Engineer: How does a binder grip a surface crowded with carboxylates, which water already solvates well, around a small hydrophobic patch? That is the problem at this site on a SWIM-type domain-containing protein.

The target sequence is: MYAYLLHDITKWIPKYIMDKGYEYYEEGNVEDVEIQDKKIFAFVTGNAGDYEVIIDLEDFTESSCECPYENYCKHMAAVVYDIQGAGESTVKEKLKDLDKEELLTVLNRLLQSSKNIQIVEKMLKKGKL

The starting minibinder, 63 residues long, is: NLPPRRDYPTPEDYYRDAGGDPDIVAALDALRAIRRTLTGPARAANFELREELARQARERLAQ

Folding the sequences together gives this model.
Amino acid sequence: MYAYLLHDITKWIPKYIMDKGYEYYEEGNVEDVEIQDKKIFAFVTGNAGDYEVIIDLEDFTESSCECPYENYCKHMAAVVYDIQGAGESTVKEKLKDLDKEELLTVLNRLLQSSKNIQIVEKMLKKGKL
Amino acid sequence: NLPPRRDYPTPEDYYRDAGGDPDIVAALDALRAIRRTLTGPARAANFELREELARQARERLAQ
Repeated sequence: MYAYLLHDITKWIPKYIMDKGYEYYEEGNVEDVEIQDKKIFAFVTGNAGDYEVIIDLEDFTESSCECPYENYCKHMAAVVYDIQGAGESTVKEKLKDLDKEELLTVLNRLLQSSKNIQIVEKMLKKGKL
Repeated sequence: NLPPRRDYPTPEDYYRDAGGDPDIVAALDALRAIRRTLTGPARAANFELREELARQARERLAQ
């Protein structure tokens, strides 16, 4: 959905900072992600506390982070990785490596939630398998 | 000798040490304390209010 954000942000942030951002994202430090008024709002947890990050969807250069770093930072990169659905691509690749029994195990665990049961029921009613 | 803004974790910490308007600093403190309890339009409004108060704090210090 937001693939253009990752392309845009690399114009402003050097690779080594982008790599640190990926580590923050992968470690689960991006929290409370929400889109409002064409901005992404998120919190990124660091050693000194949490930082609020705002990503401007219309103009990345207007984006901000509460951290003391004086340039576009690893926390901004982490938020962009999170909204890019990096879990989407990574999860899909990991699922492709599972055999049938393993996939059924994952499905059975997801179906312990009544919310997920309702979703699957809607899919079965529409005949989309 | 006041440390530069970049040495402070938050803008309000800087404004507090810089002798900023105590009412503006108190408002910033209060808005920060609740910022993670908000969602949707209220979250955006909290951010916008903090940005406006910070702008006013900078103007008052520049005088």

Analyst: The patch is target F41, F43 and I54, all on strands, with acidic residues in the strands and loops. Every structure and binding change discussed here is a model's prediction rather than an observation.

Engineer: What does R50->K do? In binder helix 3, that arginine forms salt bridges with target E52 and E66.

Analyst: It is predicted to strengthen binding, so this mutant becomes the incumbent, the design that further mutations build on. K50 keeps only the E52 bridge, while binder R5 gains a hydrogen bond to the backbone of target E66. Lysine may suffice for one carboxylate, with the benefit coming from the loop's new contact.

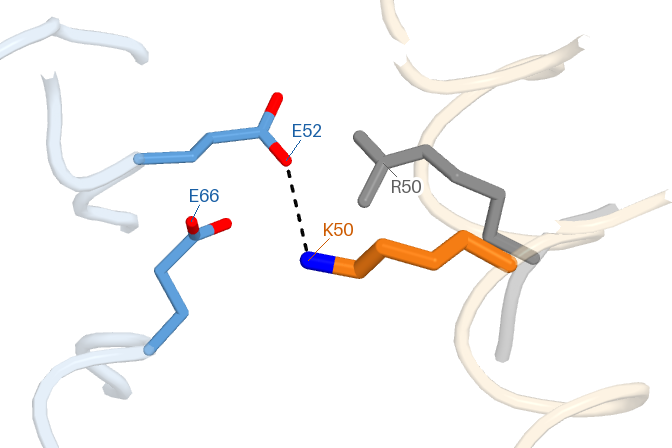
R50->K beside target E52 and E66, with the old side chain gray, the new one orange and target residues blue. Dashes in these pictures mark polar contacts in a single prediction; some don't hold up in repeat predictions, and the text doesn't count them.

Engineer: How about P4->D with F47->Y? Loop residue P4 has no stable contact, and F47 in helix 3 rests against target F41 and I54.

Analyst: The modelled interface improves, and both mutations stay. Y47 preserves the ring packing, although D4 sits near the like charge of target E70. Binder R5, R6 and P9 gain packing against target P68, E70 and A48, respectively. A better-seated loop may help, but neither mutation can be credited alone.

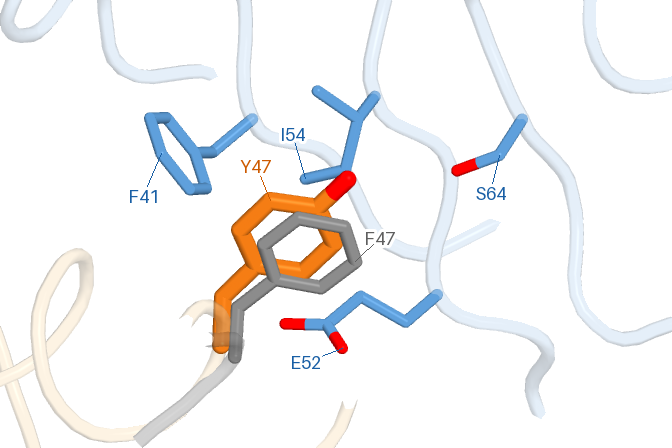
F47->Y with target F41, E52, I54 and S64.

Engineer: And T39->Y, where the loop threonine only grazes target E34?

Analyst: Computed binding goes down sharply, so T39 stays. Tyrosine makes no more contact than threonine, yet the binder shifts, losing the packing of its P11 on target E66 and its R43 on target D32. The turn between helices may accommodate a large ring poorly.

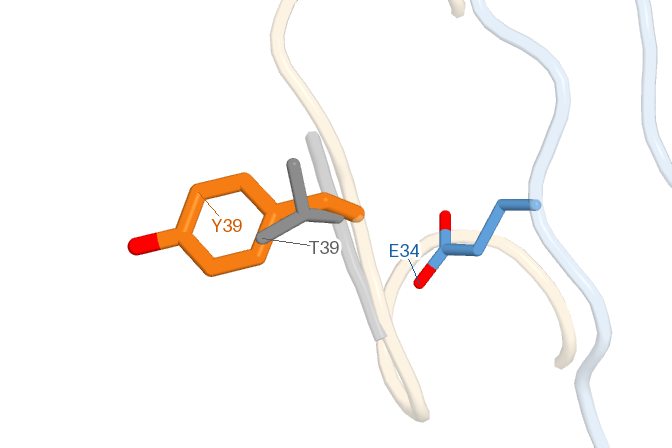
T39->Y near target E34.

Engineer: What about T10->Y in the N-terminal loop and R60->Q in helix 3? Neither old residue holds on to the target.

Analyst: This mutant is more likely to bind, by the model, and becomes the incumbent. Y10 hydrogen-bonds to the backbone of target D50 and lies against target D50, Y51 and E66, while binder R32 loses its bridge to E66. Q60 stays out of the interface. The tyrosine's added surface is the plausible cause, though it is not isolated.

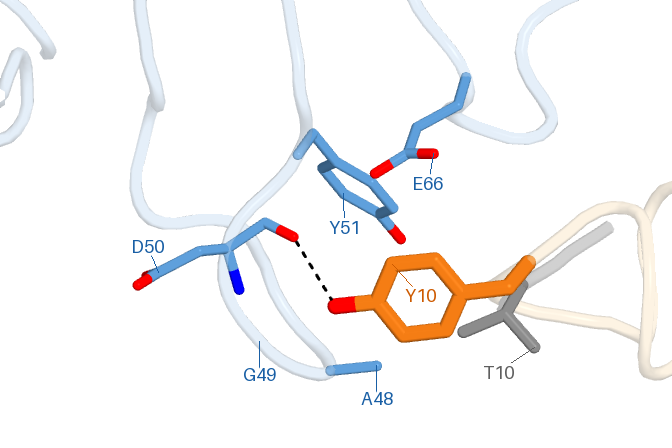
T10->Y with target D50, Y51 and E66.

Engineer: Take Y10->P with Y47->F. Y10 has those contacts, and in the incumbent Y47 hydrogen-bonds to target S64 besides covering F41 and I54.

Analyst: The pair is computed to be strongly unfavorable, so both tyrosines remain. P10 makes no lasting contact, and F47 keeps the packing without the hydrogen bond. Binder R32 regains its bridge to target E66, evidently too little to compensate. Either lost interaction, or both, could be responsible.

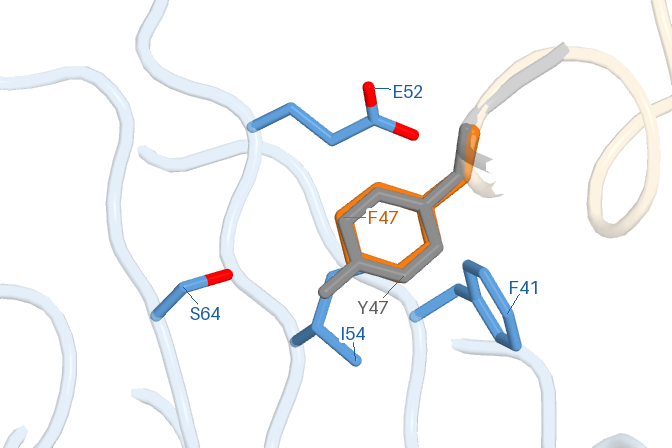
Y47->F with target F41, I54 and S64.

Engineer: What follows from R6->E and Y8->F? Both loop residues brush target P68, and R6 also brushes target E70.

Analyst: They are predicted to weaken binding and are dropped. The light contacts persist. Binder R5 gains contacts with target C67 and E70, and Y47 with target K39, but Y10 loses its packing on target D50. Putting another acid near E70 probably costs something, though the lost hydroxyl could contribute.

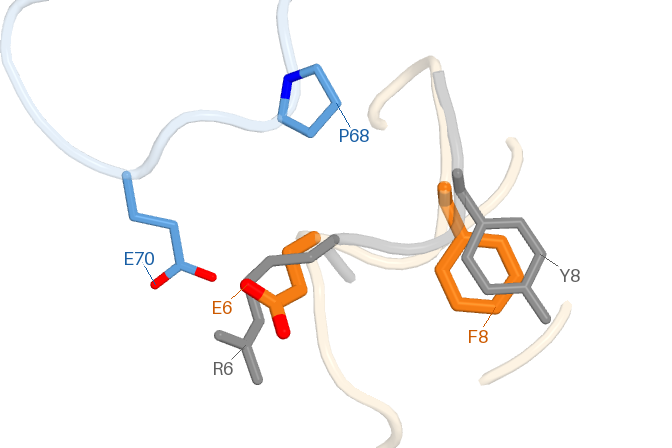
R6->E and Y8->F near target P68 and E70.

Engineer: Consider R5->L with A44->G. R5 bonds to the target's E66 backbone and leans on P68, while A44 in helix 3 sits against target F41.

Analyst: The mutant is far less likely to bind, by the model, and the incumbent stands. No reliable bound arrangement emerges, so there are no new contacts to read. Leucine lacks arginine's side-chain donors, and glycine removes a packing methyl and can loosen a helix. Either might explain it.

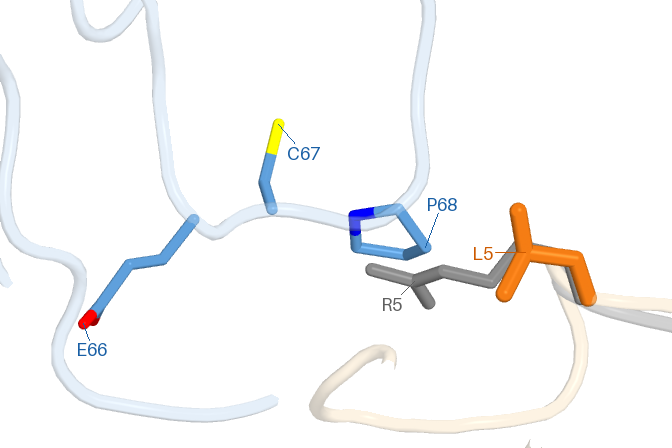
R5->L with target E66, C67 and P68.

Engineer: And R5->M, at that same arginine, with G40->K? G40, in the loop before helix 3, makes a backbone hydrogen bond to target E34.

Analyst: Computed binding drops steeply, and neither is kept. The binder cannot be placed with confidence. Methionine would forfeit arginine's charge and hydrogen bonding, and lysine may distort the turn despite having a suitable charge.

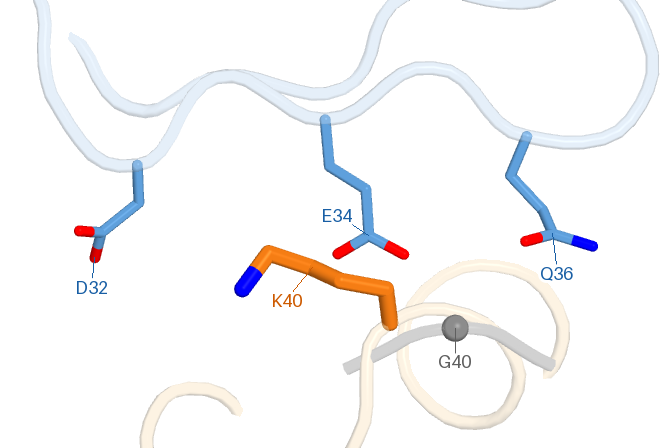
G40->K overlaid on the incumbent's pose, with target D32, E34 and Q36.

Engineer: What does G40->H do alone, at that backbone contact with target E34?

Analyst: It is predicted to weaken binding greatly, so glycine stays. The placement is again uncertain, and this time one mutation accounts for it. The turn probably needs glycine's backbone angles, or approaches the target too closely for a side chain.

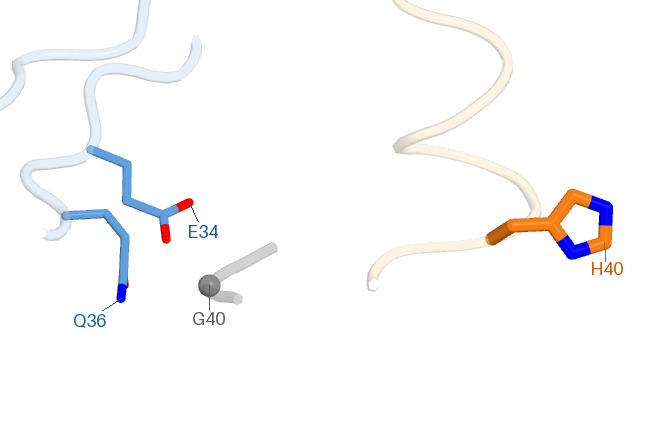
G40->H overlaid on the incumbent's pose, with target E34 and Q36.

Engineer: Next door, P41->E replaces a proline at the start of helix 3 that skims target Q36. What happens?

Analyst: Computed binding is essentially unchanged, and the incumbent keeps P41. Glutamate touches Q36 just as lightly, suggesting that this side chain contributes little to the interface.

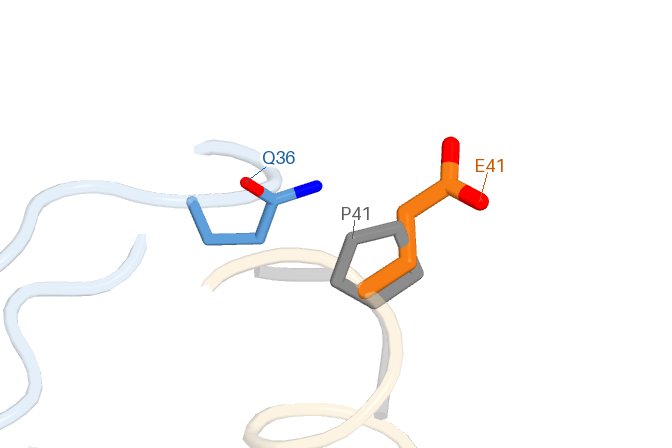
P41->E beside target Q36.

Engineer: Suppose P41->E comes with E12->D in helix 1, plus L49->R and A57->L in helix 3. Those three added positions have no regular target contact.

Analyst: The combination is computed to be favorable, and all four carry forward. E41 still skims target Q36, and the others remain off the interface. Binder R32 regains its bridge to target E66, R35 packs against E66, and Y47 reaches target K39. Binder P11 and K50 lose contacts with E66 that the previous incumbent shows. The effect seems indirect, and the contacts do not reveal which mutation matters.

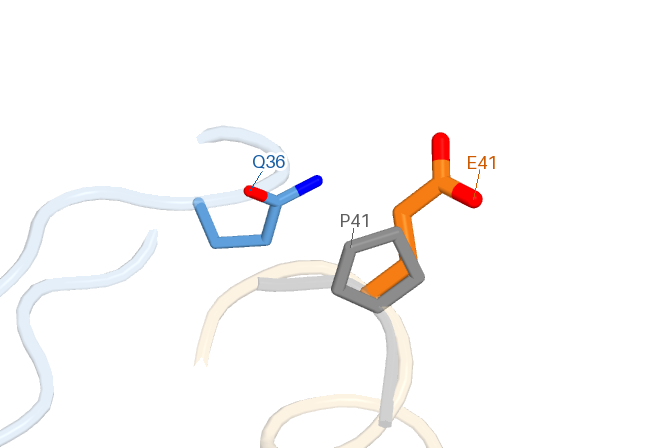
P41->E, one of this mutant's four mutations, beside target Q36.

Engineer: How does G40->E fare, replacing the glycine whose backbone bonds to target E34?

Analyst: It is computed to be highly unfavorable and is discarded. No dependable pose results. Repulsion from E34 may add to the cost, but histidine's similar outcome points to losing glycine itself.

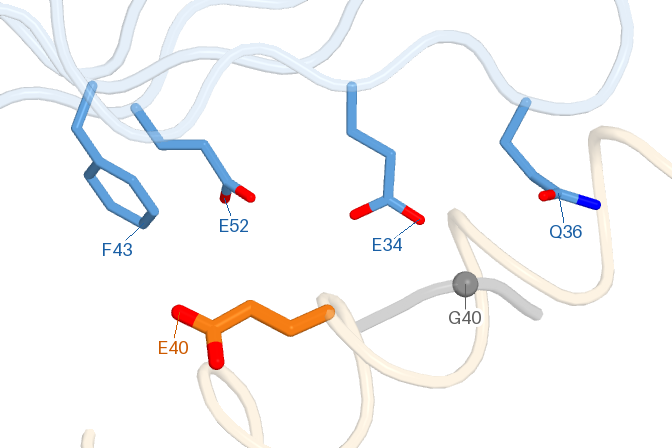
G40->E overlaid on the incumbent's pose, with target E34, Q36, F43 and E52.

Engineer: What about R6->Y, R36->L, G40->N and R43->N together? R6 now lies against target E70, and G40 holds E34. R36 in helix 2 bridges target E31, D32 and D50 and touches F43. R43 in helix 3 bridges target E34, bonds to the D32 backbone, and packs against E34, F41 and F43.

Analyst: The modelled interface deteriorates severely, leaving the incumbent in place. The model settles on no clear docking. Stripping out several salt bridges while altering the turn is a likely reason, but the four effects cannot be separated.

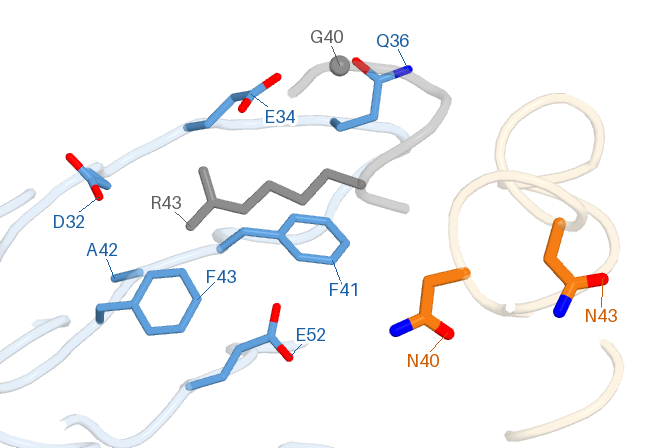
R43->N and G40->N overlaid on the incumbent's pose, with target D32, E34, F41 and F43.

Engineer: And just R6->M with R43->A, changing the residue against target E70 and the one spanning target D32, E34, F41 and F43?

Analyst: Computed binding goes far down, so both arginines stay. The binder adopts a different pose, in which neither new residue keeps a target contact. R43's richer network makes it the likelier cause, although R6 changes too.

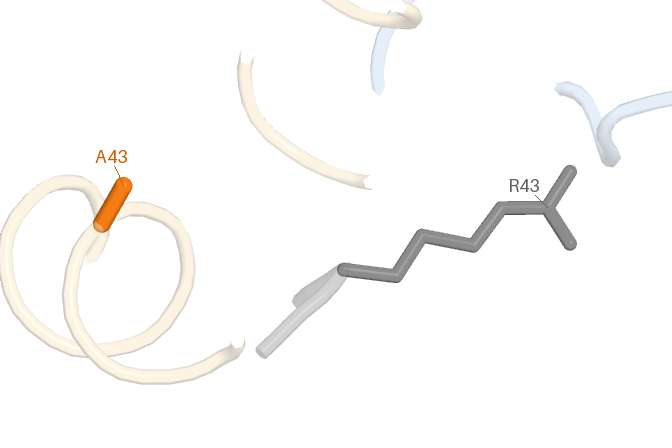
R43->A with the old binder overlaid on the new pose, and no target residue near enough to draw.

Engineer: What of E41->V with R43->Y? E41 only brushes target Q36, while R43 has that same network.

Analyst: This mutant is much less likely to bind, by the model, and is set aside. Its position on the target is unresolved. Tyrosine could in principle pack on the phenylalanines but cannot form the bridge to target E34. Valine, a poor helix former, may also contribute.

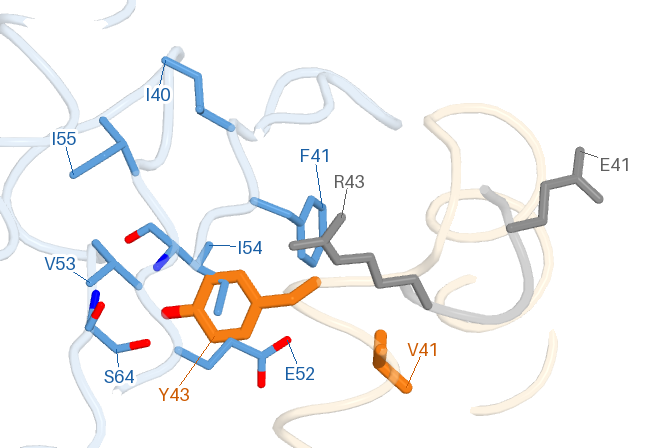
R43->Y and E41->V overlaid on the incumbent's pose, with target F41, E52 and I54.

Engineer: How about R6->N, R32->H, E41->Q and A44->F? R6 touches target E70, R32 in helix 2 bridges and packs against target E66, E41 skims target Q36, and A44 meets target F41.

Analyst: Together they are predicted to weaken binding drastically, and none is retained. There is no trustworthy pose to inspect. Phenylalanine may be too bulky for alanine's place, and losing two positive charges probably adds to the cost.

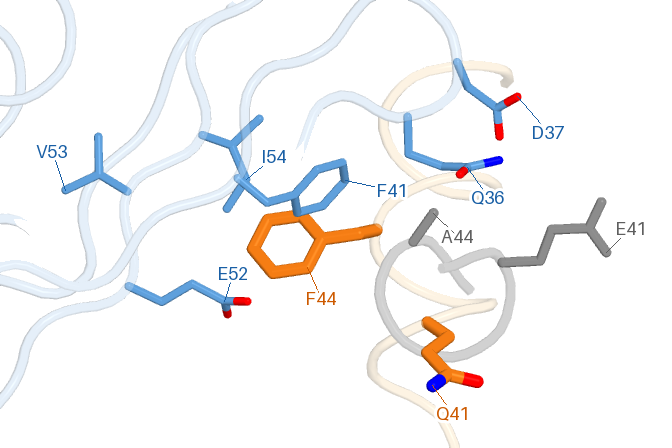
A44->F and E41->Q overlaid on the incumbent's pose, with target Q36, F41 and I54.

Engineer: And R6->Q, Y8->F, E41->K and R43->M? R6 rests on target E70, Y8 and E41 graze target P68 and Q36, and R43 links the target's acids and phenylalanines.

Analyst: The modelled interface deteriorates greatly, and the incumbent holds. No convincing complex forms in the prediction. Methionine resembles arginine's hydrocarbon stem but lacks its charged tip, a loss shared by every R43 replacement, though each comes with other mutations.

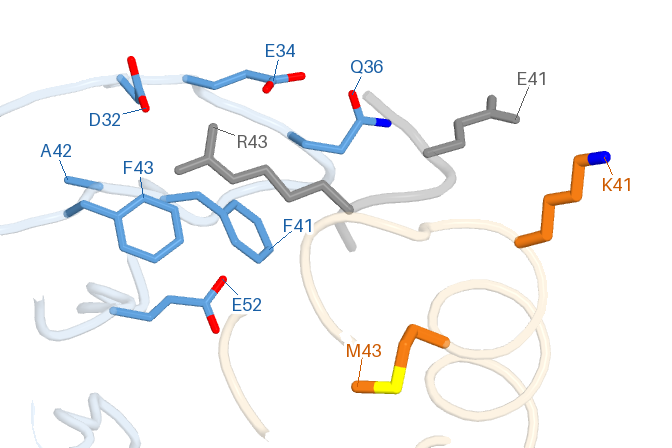
R43->M and E41->K overlaid on the incumbent's pose, with target D32, E34, Q36, F41 and F43.

Engineer: Which design is best overall?

Analyst: The incumbent, carrying P4->D, T10->Y, E12->D, P41->E, F47->Y, L49->R, R50->K, A57->L and R60->Q. By the model, it is far more likely to bind than the start, and its interface is confidently predicted.

Its sequence is: NLPDRRDYPYPDDYYRDAGGDPDIVAALDALRAIRRTLTGEARAANYERKEELARQLREQLAQ

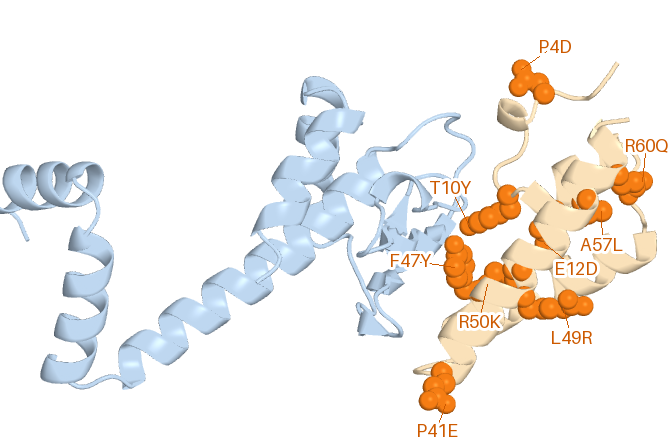
The final complex, with the target pale blue, the binder pale orange and side chains that differ from the start as orange spheres.

Engineer: So what does this target want from a binder?

Analyst: The predictions favor positive side chains facing its acids. Binder R32 and R35 pair with target E66, R36 with target E31, D32 and D50, R43 with target E34, and K50 with target E52. Arginine seems especially apt at binder positions 35, 36 and 43, where it also packs against target F43.

Over target F41, they favor a small binder A44 and an aromatic Y47, which also covers target I54. In the binder's N-terminal loop, they favor R5 and Y10, each combining packing with a hydrogen bond to the target's backbone, and R6 beside target E70.

They disfavor replacing binder G40 or putting a large ring at position 39, the clearest warnings because single mutations show them. On the evidence of combined mutations, they also disfavor losing R5 or R43, giving up Y10 and Y47 together, resizing A44, or placing an acid at position 6.